# A helical minibinder against an MmcQ/YjbR family protein

The starting design, a 70-residue minibinder, lay with its third and fourth helices against an MmcQ/YjbR family DNA-binding protein from Chromobacteriaceae. All structures and binding effects described here were predicted by computation, not measured.

Target sequence: MPLPAALFDEMLDHARALPGAEFDVKWGGTRVVSIGGKMFLVCGEAGISYKVADDDFLALSGLPGVRPAPYLARARWVQVVSLEALAPDDIRRGIERSRQLVLSKLPKAQRQAWS

Starting binder sequence: MTDLQKIAKIVFENKRVQELLKDPNGREELPELLEVLLFPAFKKRDGKDATDDDFFDFIVEFFDYVEANQ

In silico complex, binder last:
């Protein structure tokens, strides 16, 4: 079961409301949200991708409807492709955690701007 | 020739990449092949101590480059 089209808009709206969020469209239609110039959410045709903690990567990427994100798995990104295991609120919390993980790796001055 | 121009040349002149780009079902296999080609090039350009998060930035940079030079 593919993701509902409305889900992409809902997750993008959620991410864009987070402090410091920056929206862009890249690579011929891929919608992305960044903090401090670093992406924390990627919404493409195949699904919704975001960064997870190192300790959570294997468990999350092994869930039904979740996989290691193409190209991005080395950086511990997962891609949600169906709602079999994760509900929309789980994805919202995942996006929030992704932003926190990406923010934590920004230079100190940038981190303080959005703390 | 810039490093990104050389890297793009290696990727897009690879015969298997060319085959997969023509195959309607090739999208499933293409990411793994591109990662295999791009990771050594990333390490050569950015150094052996570059991290997996640095590889993420390199992937973004590569695709931005390809988009800008289509």
């Amino acid at each position: 079961m593919p993701l509902p089209a409305a889900l992409f808009d809902e997750m993008l709206d959620h991410a864009r409301a987070l402090p410091g969020a920056e929206f862009d469209v890249k690579w011929g239609g891929t919608r992305v949200v960044s903090i401090g110039g670093k992406m924390f959410l990627v919404c493409g045709e195949a699904g919704i991708s975001y960064k997870v903690a190192d300790d959570d990567f294997l468990a999350l990427s092994g869930l039904p409807g979740v996989r290691p994100a193409p190209y991005l798995a080395r950086a511990r990104w997962v891609q949600v492709v169906s709602l079999e295991a994760l509900a929309p609120d789980d994805i919202r919390r995942g996006i929030e955690r992704s932003r926190q993980l990406v923010l934590s790796k920004l230079p100190k001055a940038q981190r303080q701007a959005w703390s | 020739m810039t490093d990104l121009q050389k890297i793009a040349k290696i990727v897009f002149e690879n015969k298997r990449v060319q085959e997969l780009l023509k195959d309607p079902n090739g999208r499933e296999e293409l990411p793994e092949l591109l990662e295999v080609l791009l990771f050594p090039a990333f390490k050569k350009r950015d150094g052996k101590d570059a991290t997996d998060d640095d590889f993420f930035d390199f992937i973004v940079e590569f695709f931005d480059y390809v988009e800008a030079n289509q």

Binder residues P31, L34, E35, I59 and F63 gathered around Y71 in a target loop, while F39, D52 and F55 flanked the target's R74. The binder's F56 rested on target M39, L72, A75 and W77. Along helix 4, D53 formed salt bridges with target K51 and K105, D57 with K38, and D64 with K26. Binder V60, F63, D64 and E67 met a second target loop at W27.

Each variant was built on, and compared with, the best design up to that point, called the incumbent.

## The aromatic face of helix 4 and its neighbors

Introduced into this binder, F56→W + E67→D was a predicted setback for binding. The larger ring kept the old contacts and also reached target K38 and V102. The shorter D67 still hydrogen-bonded to the backbone of target W27, but no longer to G28. Elsewhere, binder P31 left target P70, and binder E35 traded target Y71 for a salt bridge with R74. Either swap could have been responsible.

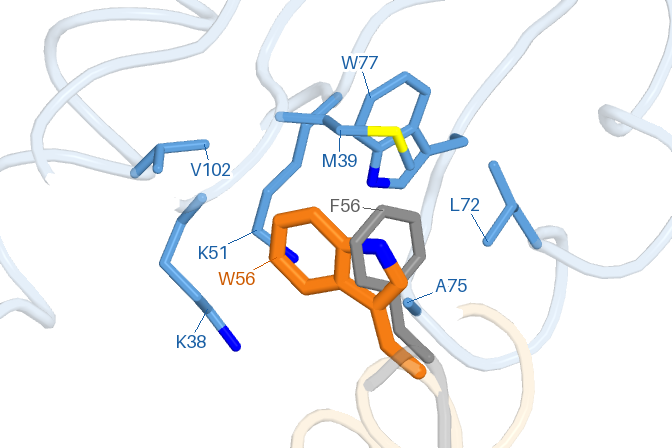
Binder F56→W near target M39, L72, W77 and V102, with the old side chain gray, the new one orange and target residues blue. These views use one predicted model apiece and draw its polar contacts as dashes; the text counts only contacts that most of the models share.

Next came L30→F + F55→M, which hurt predicted binding. Binder L30 had only grazed target Y71, whereas F30 lay against it. M55 stayed beside target R74, and binder I59 gained L72, but P31 again lost target P70 and E35 lost Y71. A flexible methionine may support arginine's flat guanidinium group less well than a ring does, although the paired swap obscured the cause.

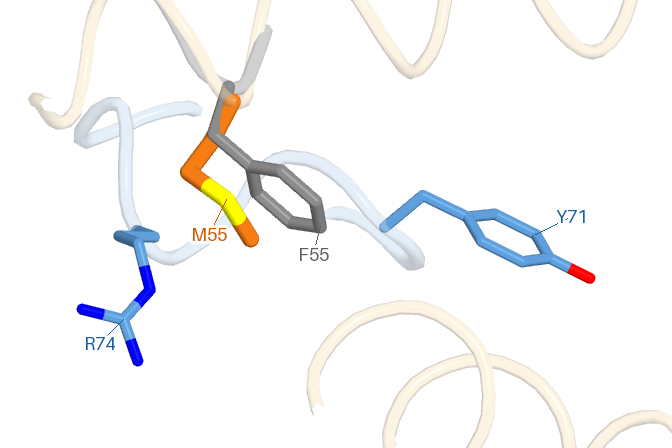
Binder F55→M beside target Y71 and R74.

With F55→I alone, modelled binding deteriorated. Isoleucine still touched target R74, and binder L30, I59 and V60 picked up target Y71, L72 and M39, respectively. The same P31 and E35 contacts disappeared. This single swap strengthened the inference that position 55 preferred a ring to an aliphatic side chain.

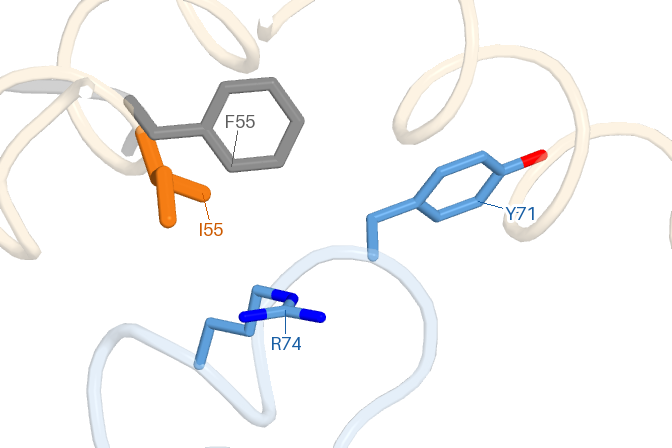
Binder F55→I beside target Y71 and R74.

Following F56→I + D64→A, the complex was predicted to be far less stable. No reliable arrangement of the chains emerged, so the new contacts could not be read. Alanine could supply neither D64's salt bridge to target K26 nor its hydrogen bond to W27, and isoleucine offered a different shape to the patch around W77. Their effects could not be separated.

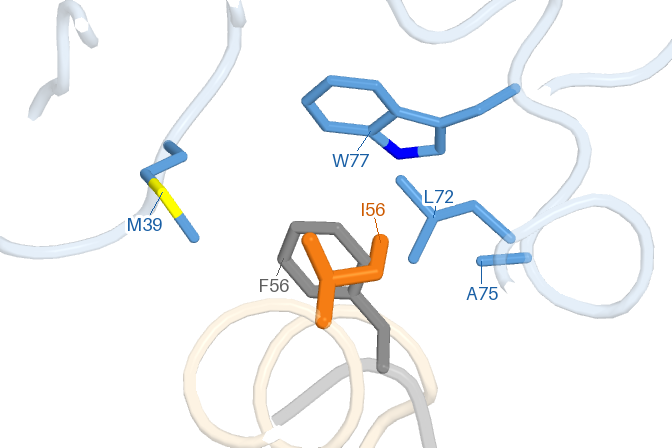
Binder F56→I with target M39, L72, A75 and W77.

## The target loop from P70 to W77

The pair P31→F + D52→N was a large setback for computed binding. Again, the binder could not be placed with any certainty. Its compact P31 had fitted against target P70 and Y71, and its D52 had adjoined R74. Added bulk at the first site or the loss of a negative charge beside arginine could each have mattered.

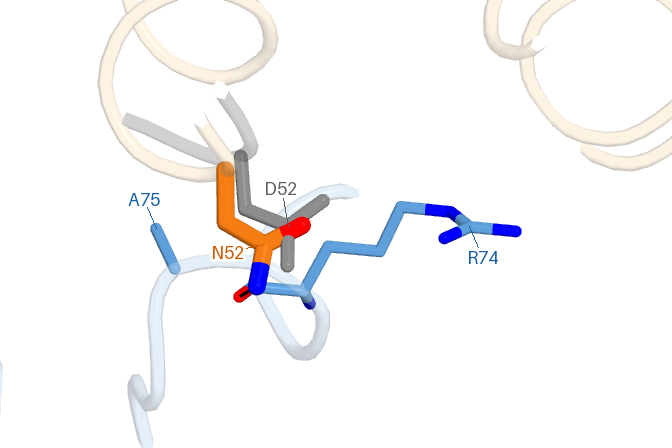
Binder D52→N near target R74 and A75.

Consider P31→W + F56→Y, which weakened predicted binding. W31 spread along the target from P68 to Y71, while binder E35 lost Y71. Y56 kept target M39 and W77, reached K38 and hydrogen-bonded to the M39 backbone, but gave up L72 and A75. Binder L30 and I59 gained target Y71 and L72, respectively. The larger side chains apparently redistributed contacts without improving the overall fit.

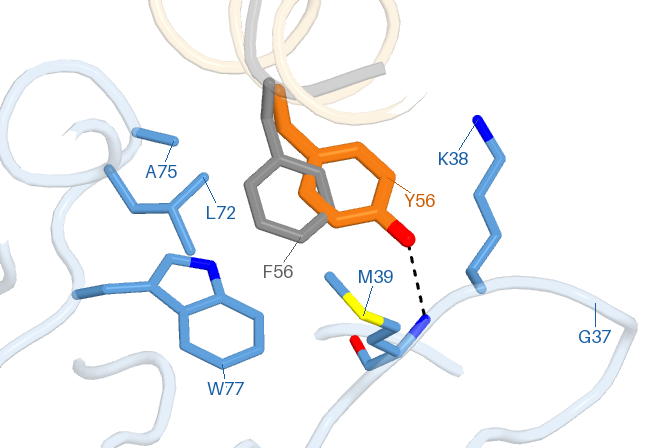
Binder F56→Y among target K38, M39, L72, A75 and W77.

For R27→M + F56→E, modelled binding improved, and this variant became the incumbent. Neither residue at binder position 27 made a consistent target contact in this comparison. E56 retained target L72, A75 and W77, added a hydrogen bond to W77 and formed a salt bridge with K51. It left M39, which binder V60 now touched.

Glutamate plausibly suited this site because its methylene groups could lie against the hydrophobic patch while its carboxylate met polar partners. Removing arginine might also have helped against a lysine-rich surface, so neither swap earned sole credit.

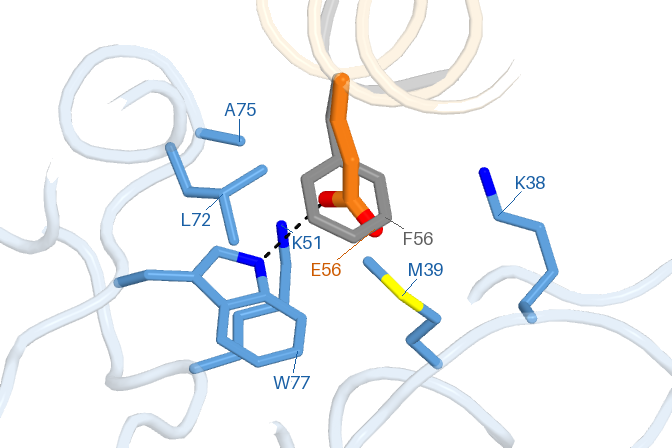
Binder F56→E with target K51, L72, A75 and W77.

## The lysines and the edge of W27

After E35→D + D53→M, the complex was expected to be much less stable. Binder E35 had touched target Y71 and hydrogen-bonded to its backbone, whereas D35 paired with R74 instead. Binder D52 lost R74. M53 lay against target K38 and K105 but could not reproduce aspartate's salt bridges to K51 and K105. Losing that charge pairing was a likely contributor, though it was not tested alone.

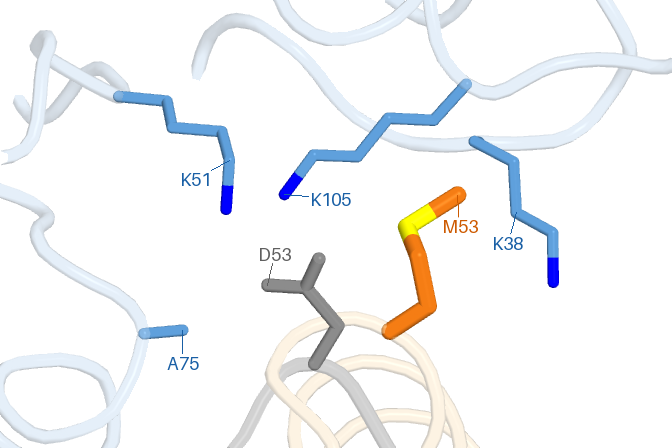
Binder D53→M near target K38, K51 and K105.

Placed in the incumbent, D53→Y + D57→Y was a severe setback for predicted binding. No dependable model of the complex resulted. The aspartates had engaged target K51, K105 and K38, and bulky, neutral tyrosines could not replace those salt bridges. Together with the preceding variant, this suggested that the lysine cluster needed acidic partners.

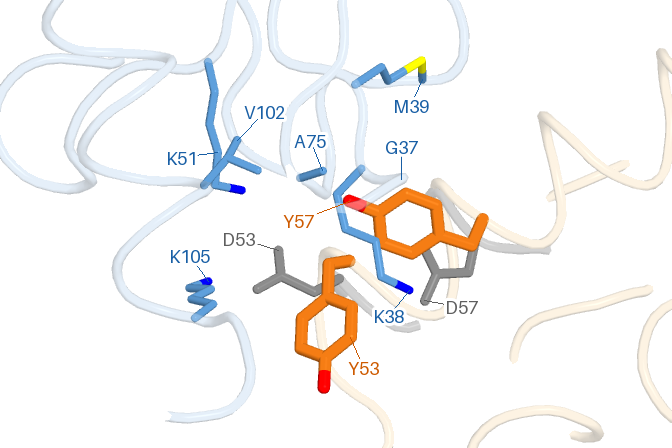
Binder D53→Y + D57→Y facing target K38, K51 and K105.

The next variant, I59→L + V60→I, left computed binding essentially unchanged, and the incumbent stayed. L59 touched target Y71 as isoleucine had, and I60 kept valine's contacts with target W27 and M39. These sites seemed to tolerate modest changes in hydrophobic shape.

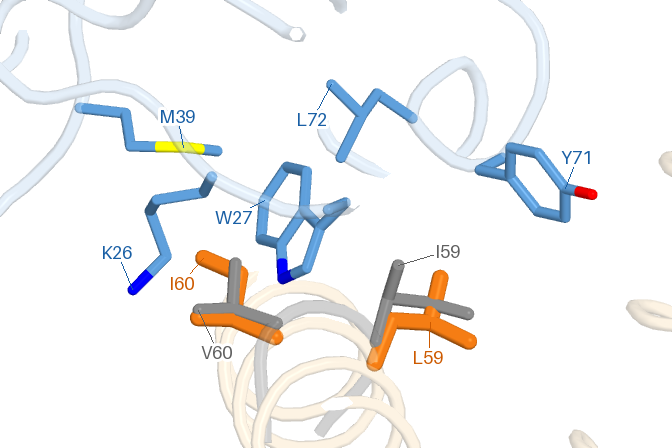
Binder I59→L + V60→I beside target W27, M39 and Y71.

## Helix 3, the scaffold and the interface rim

With L38→F, predicted binding improved over the incumbent, and the swap was carried forward. Neither side chain had a lasting contact with the target, although binder E35 now lay against target R74. The ring may have adjusted packing within the binder, but the contacts did not establish a mechanism.

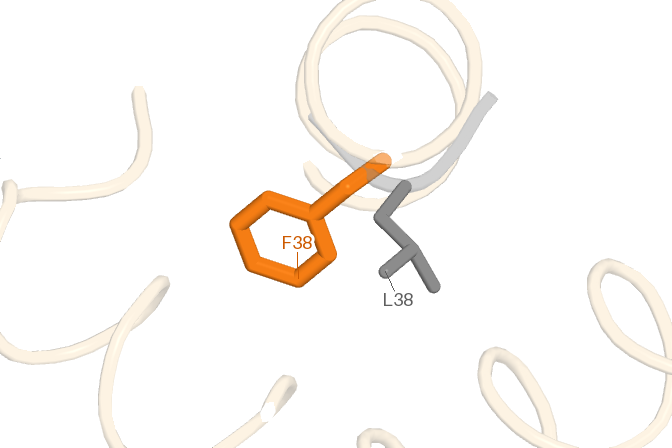
Binder L38→F, with the old binder overlaid on the new model and no target residue near enough to draw.

Following P31→N, the modelled complex was less stable. Asparagine kept proline's contact with target Y71 and added a hydrogen bond to its backbone. However, binder E35 lost the salt bridge it had by then formed with target R74, and E56 lost L72. Binder D53 gained contact with target K105, but D52 came close to the like-charged target D54. In this background, the disturbances apparently outweighed the new bond.

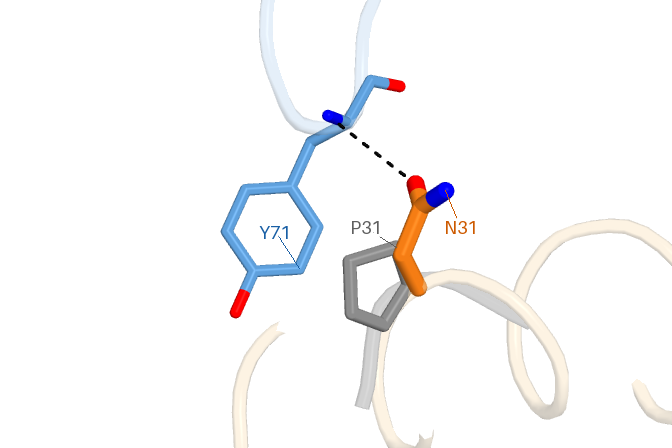
Binder P31→N beside target Y71.

The combination P31→R + D64→M was a major setback for expected binding. The binder adopted a different placement. R31 hydrogen-bonded to the backbone of target Y71 but sat against the similarly positive R74. M64 gave up the salt bridge to target K26 and the hydrogen bond to W27, lying instead among W27, V42, L72 and W77. Charge repulsion and the loss of a polar anchor were both plausible causes.

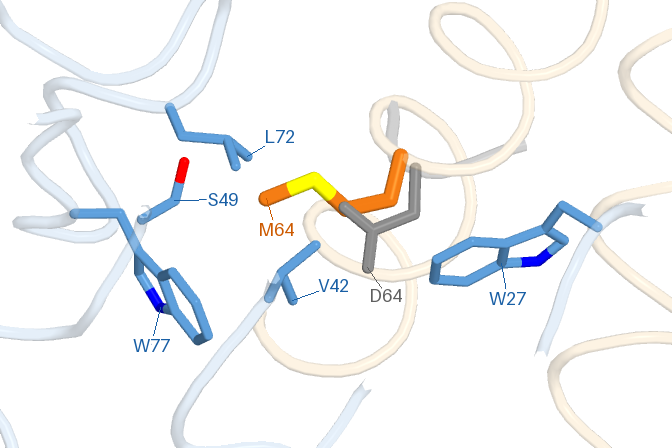
Binder D64→M with target W27, V42, L72 and W77, the old binder overlaid on the new model.

Turning to helix 1, V11→I made no appreciable difference to predicted binding and was not kept. Neither residue engaged the target consistently, and the scaffold apparently accommodated the extra carbon.

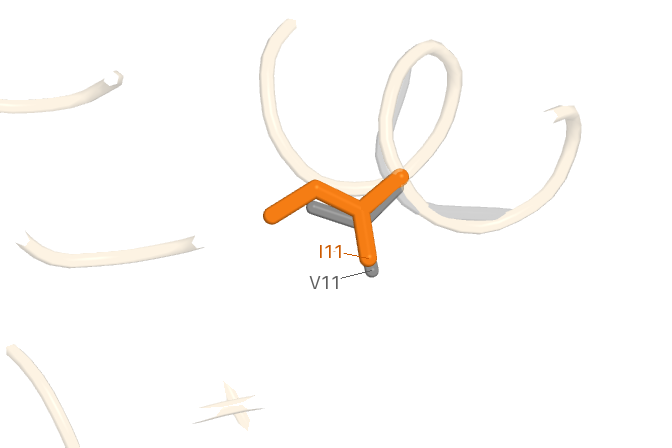
Binder V11→I, with no target residue near enough to draw.

For M27→D + P31→N, computed binding improved, giving a new incumbent. In the previous incumbent's model, binder M27 had lain against target P70 and Y71. D27 left P70 but stayed against Y71 and hydrogen-bonded to it, through backbone as well as side chain. N31 touched Y71 as proline had, without the hydrogen bond seen earlier.

Because P31→N alone had weakened predicted binding in the same parent, the comparison pointed to D27 as the helpful swap, probably through its polar contacts with target Y71. Whether D27 needed N31 beside it remained untested.

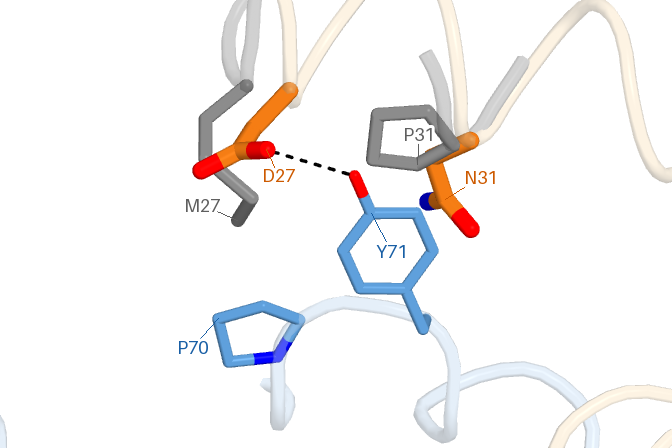
Binder M27→D + P31→N beside target P70 and Y71.

Following I59→L + E67→K, the complex was predicted to be far less stable. L59 kept target Y71 but lost L72. K67 still touched target W27 and G28, but without glutamate's hydrogen bonds to their backbone. A lysine amine cannot accept hydrogen bonds as a carboxylate does, and it brought positive charge toward the loop beside target K26. Since L59 had been tolerated in an earlier pairing, K67 was the likelier cause.

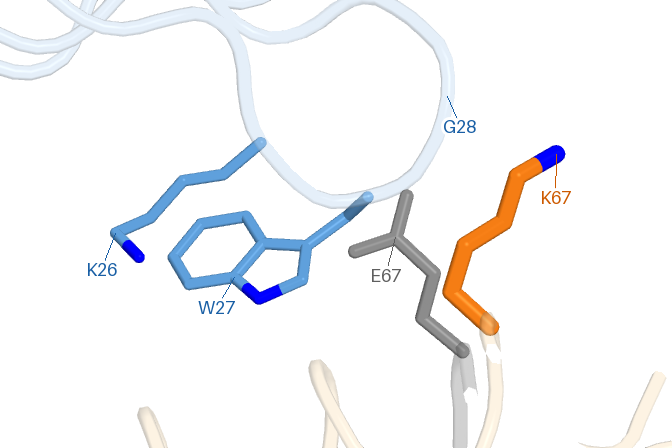
Binder E67→K near target K26, W27 and G28.

## What the target asked of a binder

The best design carried R27→D + P31→N + L38→F + F56→E relative to the start. It was predicted to bind far better, with a confidently modelled interface.

Final binder sequence: MTDLQKIAKIVFENKRVQELLKDPNGDEELNELLEVLFFPAFKKRDGKDATDDDFEDFIVEFFDYVEANQ

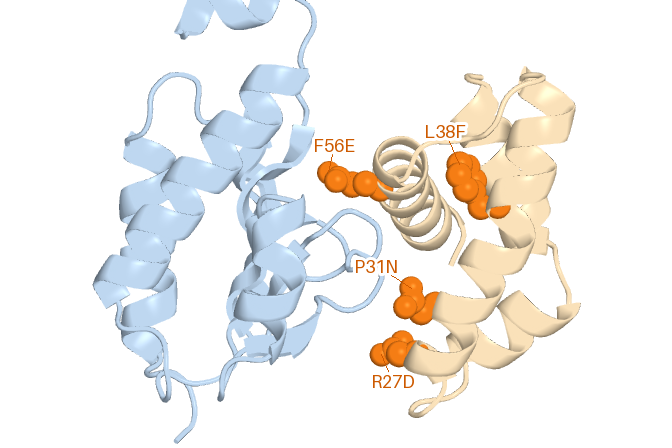
The whole final complex, with the target pale blue, the binder pale orange and the side chains changed from the start as orange spheres.

The predictions favored an acidic helix 4 facing the target's lysines: binder D53 against K51 and K105, D57 against K38, and D64 against K26 and W27. At binder position 56, they favored glutamate, which combined packing with polar bonds to target K51 and W77. At position 67, they favored a carboxylate long enough to reach the backbone of both target W27 and G28. These preferences were inferred from paired swaps.

Target Y71 was best served by hydrogen bonds from binder D27 and a surround of L30, N31, L34, I59 and F63. Target R74 was held by the acids E35 and D52 and the rings of F39 and F55. Binder positions 59 and 60 accepted similar aliphatic residues, while phenylalanine was preferred at 38, apparently for an indirect reason.

The predictions disfavored losing the ring at binder position 55, and went against variants that neutralized or reversed the interface acids, placed bulky or positive residues at 31, or enlarged the ring at 56. Added contact was a poor guide unless charge and shape also matched the target.